The target was a glutaredoxin domain-containing protein from Bacillales.

Target sequence: MKITLYVSDHCESCEQVLRFFKEKDLIYEVLNVTFDQRKFDQMLSEGGIATPFIVMGSQTFHVFDRDKIEVFLNTAKP

Starting minibinder: NKREEEIKEYKVQLEKLAEELEEIFEEQGYDAEVQVVLDVIKELLFLIDKGLINDRLLKLIKMAIEVAEEMIEEERN

Modelled complex:
Amino acid sequence: MKITLYVSDHCESCEQVLRFFKEKDLIYEVLNVTFDQRKFDQMLSEGGIATPFIVMGSQTFHVFDRDKIEVFLNTAKP
Amino acid sequence: NKREEEIKEYKVQLEKLAEELEEIFEEQGYDAEVQVVLDVIKELLFLIDKGLINDRLLKLIKMAIEVAEEMIEEERN
């Protein structure tokens, strides 16, 4: 499952997202959109309109909700 | 011009969507994802009123409308 984390500078909730995924020993990509037009456009193309924006396969999350993300991780692995 | 008319139409759409998202709070209670989308829409409305909309923000406006419409559909099913 491909995991992409869209983040920006000066974003405390983005730091929480990064800490969570680092602790989970998961493979993920981090795209900082603060001063990168192409990464910002990529986020928009996936439905993200604010950071943090979390893409996990075909599922997206507009906010870091630890419980919802953990449920998704457990149910996506049959 | 046509760009100015387009932005005025987006403003009307964003205002309607903000009202609908607020109605979700009244009907179903607080939802953090709904709050994020509502906050983005309010910021965009503020920027429209200030005349601070560029091409990148127009792209953001279009996506925010789509996201809000999808969210409203999901919450009301």
């Amino acid at each position: 499952m491909k995991i992409t984390l869209y983040v920006s500078d000066h974003c405390e909730s983005c730091e929480q997202v990064l800490r969570f995924f680092k602790e989970k020993d998961l493979i993920y990509e981090v795209l900082n959109v603060t001063f990168d037009q192409r990464k910002f456009d990529q986020m928009l193309s996936e439905g993200g309109i604010a950071t943090p924006f979390i893409v996990m396969g075909s599922q997206t999350f507009h906010v870091f909700d630890r419980d919802k993300i953990e449920v998704f991780l457990n149910t996506a692995k049959p | 011009n046509k760009r100015e008319e387009e932005i005025k139409e987006y403003k009307v759409q964003l205002e309607k969507l903000a009202e609908e998202l607020e109605e979700i709070f009244e009907e179903q209670g607080y939802d953090a994802e709904v709050q994020v989308v509502l906050d983005v829409i309010k910021e965009l409305l503020f920027l429209i009123d200030k005349g601070l909309i560029n091409d990148r923000l127009l792209k953001l406006i279009k996506m925010a409308i789509e996201v809000a419409e999808e969210m409203i559909e999901e919450e009301r099913n």

Every structure and outcome here was predicted by computer rather than measured.

## Design 1

We begin with V37W/V40F, at two valines on the binder's second helix that rested against target Ile49. The design ranked far worse than the start. No reliable pose emerged, perhaps because aromatic rings could not fit where the compact valines had.

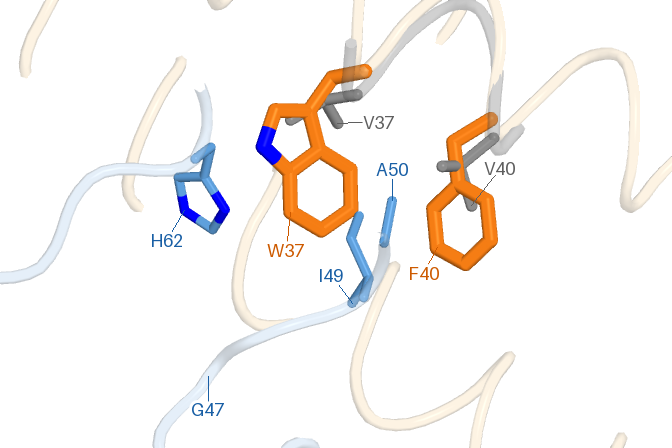
V37W/V40F overlaid on the earlier pose, with old side chains gray, new ones orange, and target Gly47, Ile49, Ala50 and His62 blue. The close-ups each come from a single predicted structure, whose polar contacts are dashed; the text follows the consensus of the predictions, so the two can differ.

## Design 2

M63H/E75K changed the third helix, where Met63 touched target Leu44, Gly47 and Ile49, and Glu75 had no lasting contact. It outperformed the start in silico and became the best design so far. His63 touched only target Leu44, and Lys75 stayed free, so the contacts did not explain the gain.

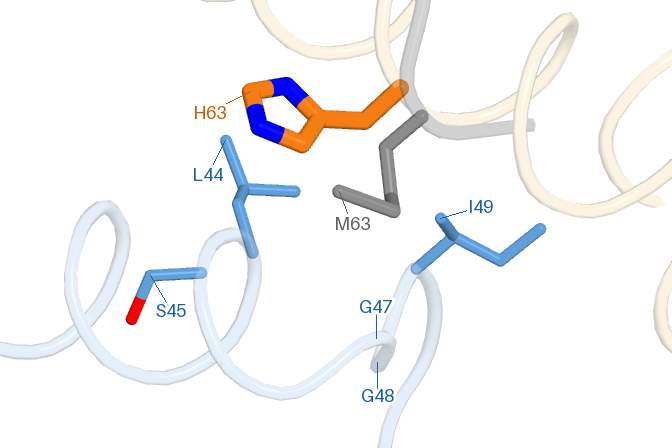
M63H beside target Leu44, Gly47 and Ile49.

## Design 3

V37L/V40L lengthened both valines facing target Ile49. This was predicted to impair binding severely. The binder had no dependable placement, suggesting that shape mattered here as well as hydrophobicity.

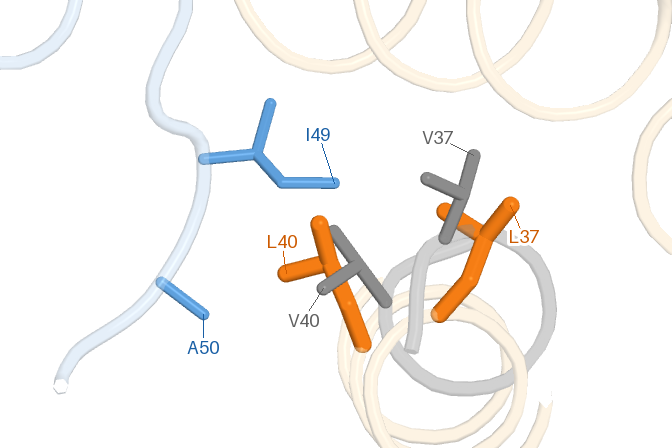
V37L/V40L near target Ile49 and Ala50.

## Design 4

Next came V40L/R56E. Val40 lay against target Ile49, while Arg56, on the third helix, touched target Phe40 and hydrogen-bonded to the backbone of target Val33. The design ranked far below the best design so far, with no convincing pose. Glutamate could not donate that hydrogen bond, though the leucine may also have contributed.

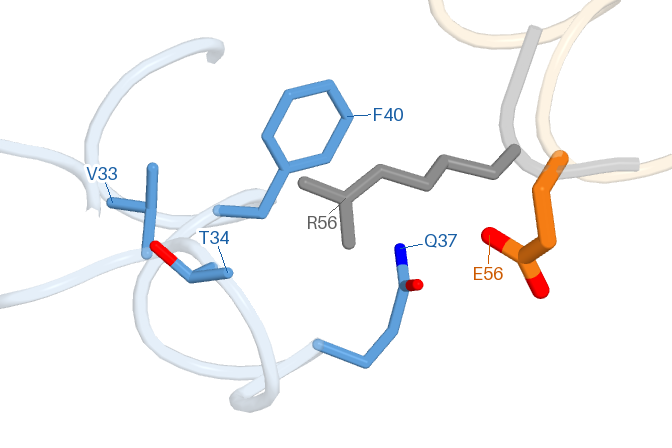
R56E superimposed on the earlier pose, with target Val33, Gln37 and Phe40.

## Design 5

R56L/K59E replaced that same arginine along with Lys59, which touched target Leu44 and formed a salt bridge with target Asp41. The pair was expected to hurt greatly. No trustworthy complex formed, plausibly because a hydrogen bond donor was gone and an acid would now face an acid.

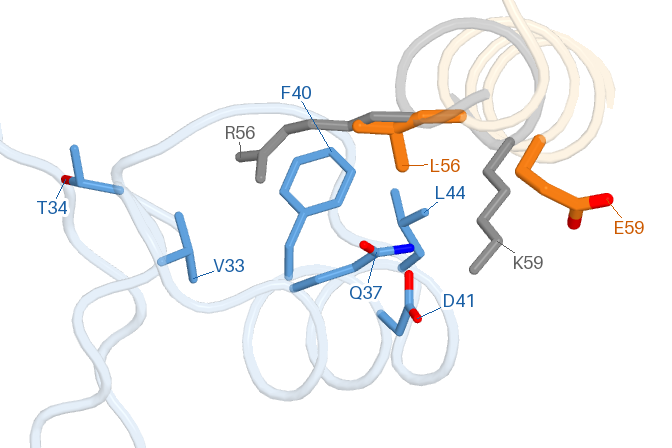
R56L/K59E with target Val33, Phe40, Asp41 and Leu44.

## Design 6

Now consider E33V/L60E. Glu33, on the second helix, touched target His62 and Val63 and hydrogen-bonded to the former's backbone. Leu60, on the third, nestled against target Phe40 and Ile49. The design underperformed badly in silico and lacked a credible pose. Burying a charge or losing the hydrogen bond could each have been responsible.

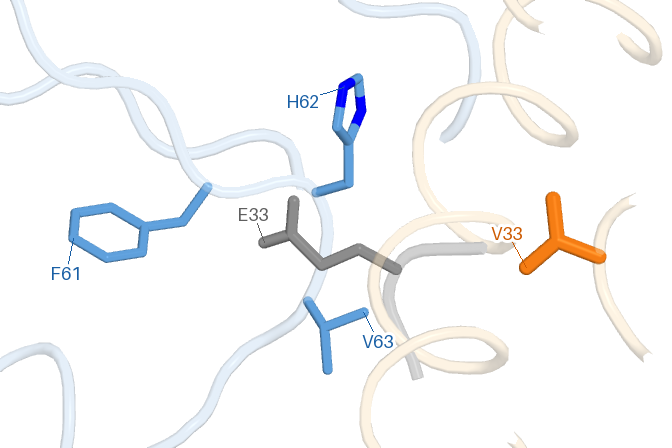
E33V laid over the earlier pose, beside target Phe61, His62 and Val63.

## Design 7

E33Y/V40S exchanged the glutamate bonded to target His62 and a valine covering target Ile49. It ranked much lower. The binder shifted: Tyr33 found no stable partner, Ser40 only grazed target Ile49, and binder Val67 lost a contact with target Gly47. Both anchoring points had probably weakened.

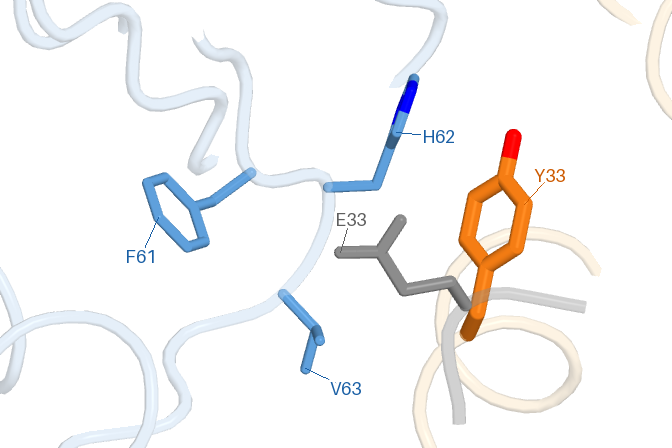
E33Y with target Phe61, His62 and Val63.

## Design 8

N1S/F25L altered the binder's first residue and its first helix, at positions with no persistent target contact. The design ranked higher, and both replacements were kept. Neither new residue engaged the target, although binder Glu33 now also reached target Phe61. Any benefit was presumably indirect.

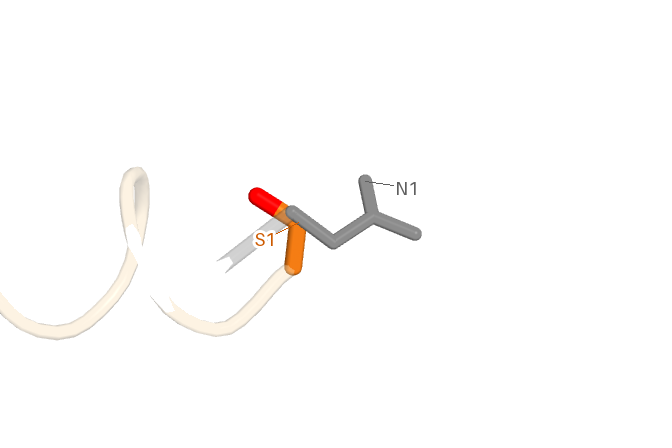
N1S, with no target residue near enough to show.

## Design 9

Before E33L/K59Q, Glu33 hydrogen-bonded to the backbone of both target His62 and Val63, and Lys59 paired with target Asp41. These replacements were predicted to impair binding sharply. The pose became uncertain, possibly because leucine could not accept hydrogen bonds and neutral glutamine could not form a salt bridge.

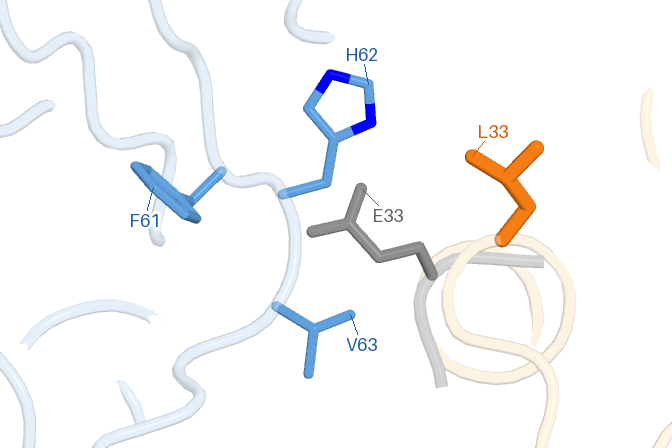
E33L alongside target Phe61, His62 and Val63.

## Design 10

R56K/L60H changed two residues touching target Phe40. Arg56 also hydrogen-bonded to target Val33 and Gln37, and Leu60 met target Ile49. The result ranked far worse. Lys56 merely touched target Gln37, and binder Glu33 lost target Phe61. His60 kept target Phe40 and bonded to the backbone of target Ile49, which apparently could not make up for the lost arginine bonds or leucine packing.

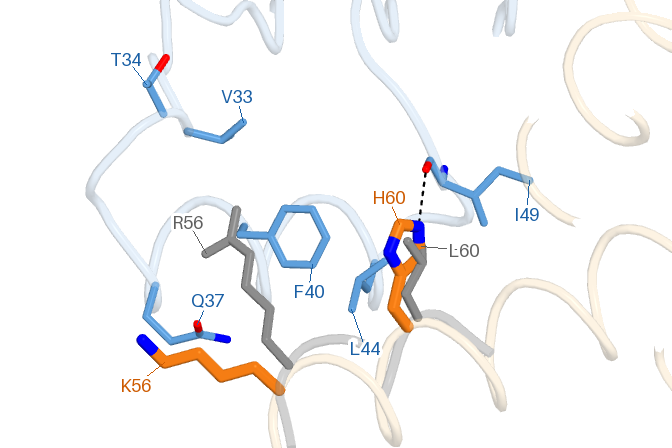
R56K/L60H among target Val33, Gln37, Phe40 and Ile49.

## Design 11

E33W/H63W put tryptophans where Glu33 had gripped the target's Phe61–Val63 strand and His63 had met target Leu44. In silico, it greatly underperformed the best design so far. No clear binding mode remained, and either the added bulk or the missing backbone bonds might explain that.

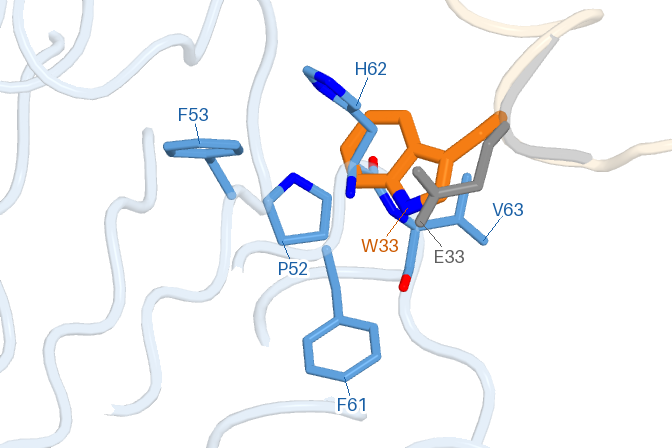
E33W placed on the earlier pose, near target Pro52, Phe53 and Phe61–Val63.

## Design 12

A32V/E33A changed second-helix neighbors: Ala32 touched target Val63, and Glu33 bonded to the same strand. This was expected to hurt substantially, and the binder could not be placed reliably. Alanine lacked the hydrogen-bonding carboxylate, and valine may have crowded the strand.

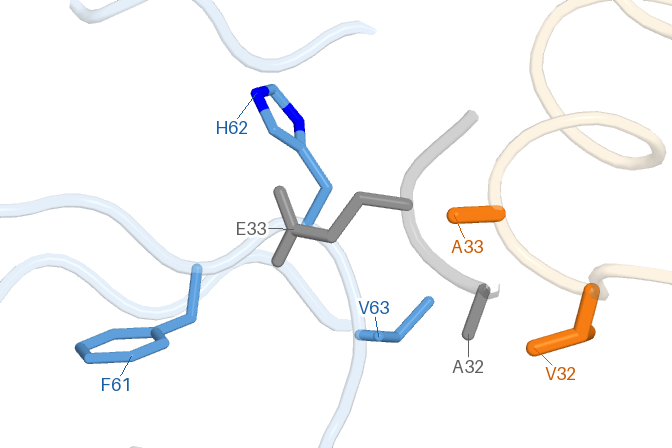
A32V/E33A facing target Phe61, His62 and Val63.

## Design 13

Y30P/L57S replaced a binder loop tyrosine and a third-helix leucine, neither in regular contact with the target. It was predicted to improve binding and was carried forward. The new residues also stayed off the interface, and binder Glu33 lost target Phe61. Proline may have stiffened the loop, but the contacts offered no explanation, and neither replacement was tested alone.

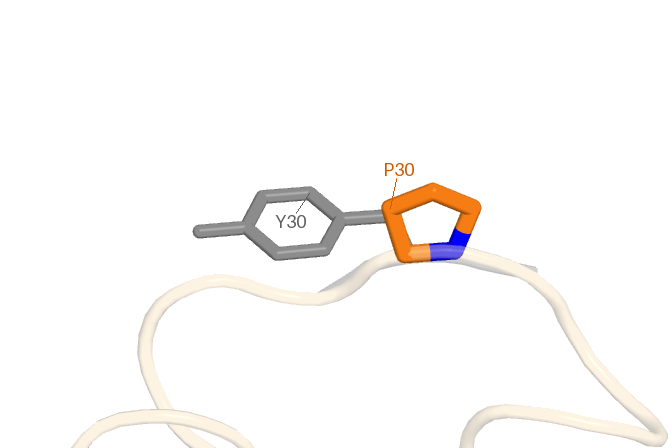
Y30P, with no target residue within drawing range.

## Design 14

In V37A/M71T, the old valine had rested on target Ile49, while the third-helix methionine had only brushed target His62. The design ranked far lower and gave no settled pose. Alanine was perhaps too short to cover the isoleucine, though threonine could also have weakened its helix.

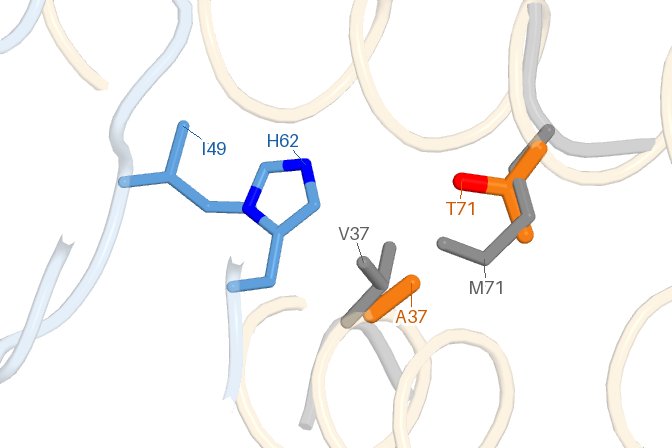
V37A/M71T overlaid on the earlier pose, with target Ile49 and His62.

## Design 15

E33V/V37I removed the carboxylate bonded to target His62 and Val63 and added one carbon against target Ile49. Heavy underperformance followed in silico. There was no reliable pose to inspect, but the lost backbone bonds could have sufficed, leaving isoleucine's effect unknown.

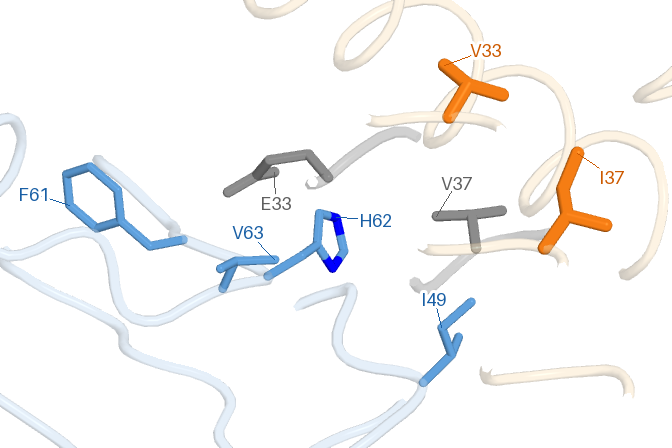
E33V/V37I on the earlier pose, near target Ile49, His62 and Val63.

## Design 16

R56L/K59I put hydrophobic residues in place of the arginine bonded to target Val33 and the lysine paired with target Asp41. It ranked much worse. Leu56 still touched target Phe40, while Ile59 just skimmed target Leu44. Packing alone seemed a poor substitute for the two polar links.

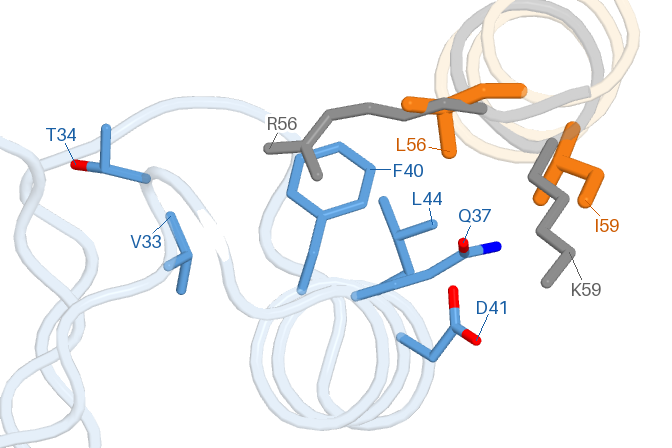
R56L/K59I beside target Val33, Phe40, Asp41 and Leu44.

## Design 17

K59S/L60A shortened the partner of target Asp41 and the leucine lying on target Phe40 and Ile49. The replacements were expected to hurt considerably. No firm pose was found, probably because such short side chains could reach neither the acid nor the hydrophobic patch.

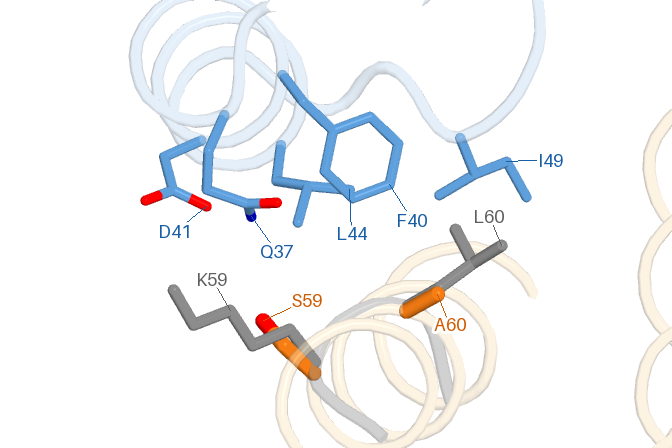
K59S/L60A superimposed on the earlier pose, with target Phe40, Asp41 and Ile49.

## Design 18

E33W/V40P again replaced the glutamate at target His62 and Val63, together with a valine on target Ile49. It was predicted to impair binding strongly, and the complex was left ill-defined. Besides the loss of the glutamate's bonds, proline may have distorted the second helix.

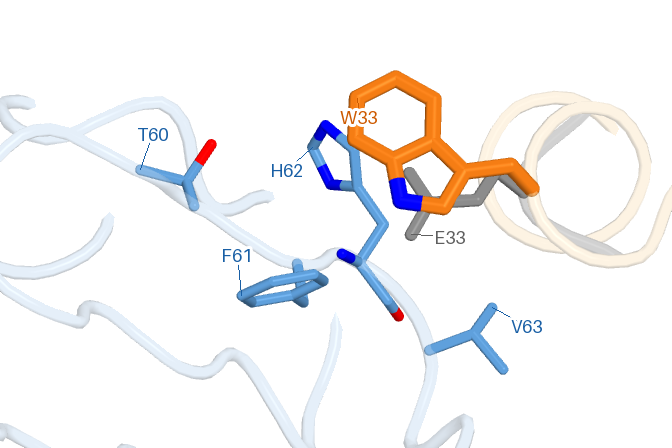
E33W laid over the earlier pose, alongside target Thr60 through Val63.

## Design 19

A64M/V67L enlarged two third-helix residues: Ala64 scarcely reached target Ile49, and Val67 sat against it. The design ranked far lower than the best design so far. Both new residues touched target Ile49, Leu67 added target His62, and binder His63 bonded to the backbone of target Leu44. However, binder Leu60 lost target Phe40, so the extra bulk may have displaced more valuable packing.

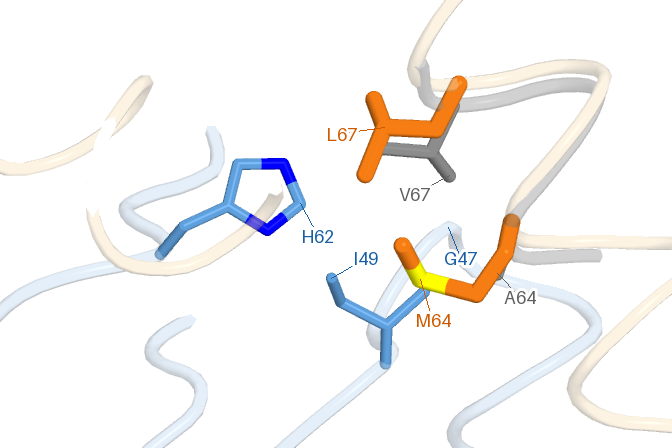
A64M/V67L near target Gly47, Ile49 and His62.

## What the predictions favored

Design 13 was the best overall, ranking far better than the start and carrying N1S/F25L/Y30P/L57S/M63H/E75K.

Final sequence: SKREEEIKEYKVQLEKLAEELEEILEEQGPDAEVQVVLDVIKELLFLIDKGLINDRSLKLIKHAIEVAEEMIEEKRN

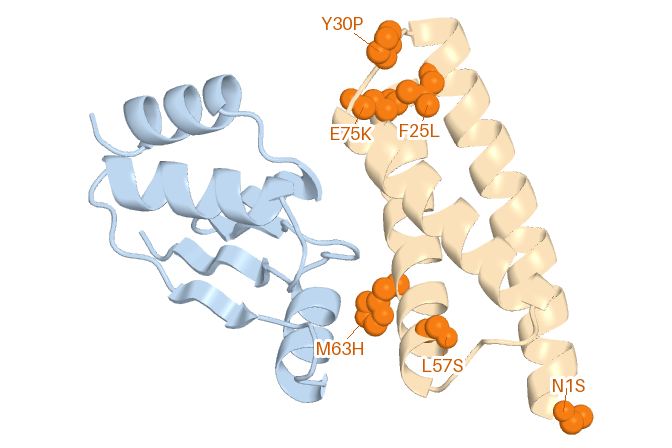
The final complex, with the target pale blue, the binder pale orange, and side chains changed from the start as orange spheres.

So what did this target want? The predictions favored a close hydrophobic fit around target Ile49, supplied by binder Val37, Val40, Leu60 and Val67, with Leu60 also covering target Phe40. Nearby, the binder's small Ala32 and Val36 met target Val63, and its His63 rested on target Leu44.

They also favored three polar anchors: glutamate at binder position 33 for the backbone of target His62 and Val63, arginine at 56 for the backbone of target Val33, and lysine at 59 for target Asp41.

Replacements always came in pairs, so individual roles remained inferences. Still, the gains came from pairs that left this core alone, and the predictions argued against removing the polar anchors, resizing the core side chains, or making the hydrophobic ones polar.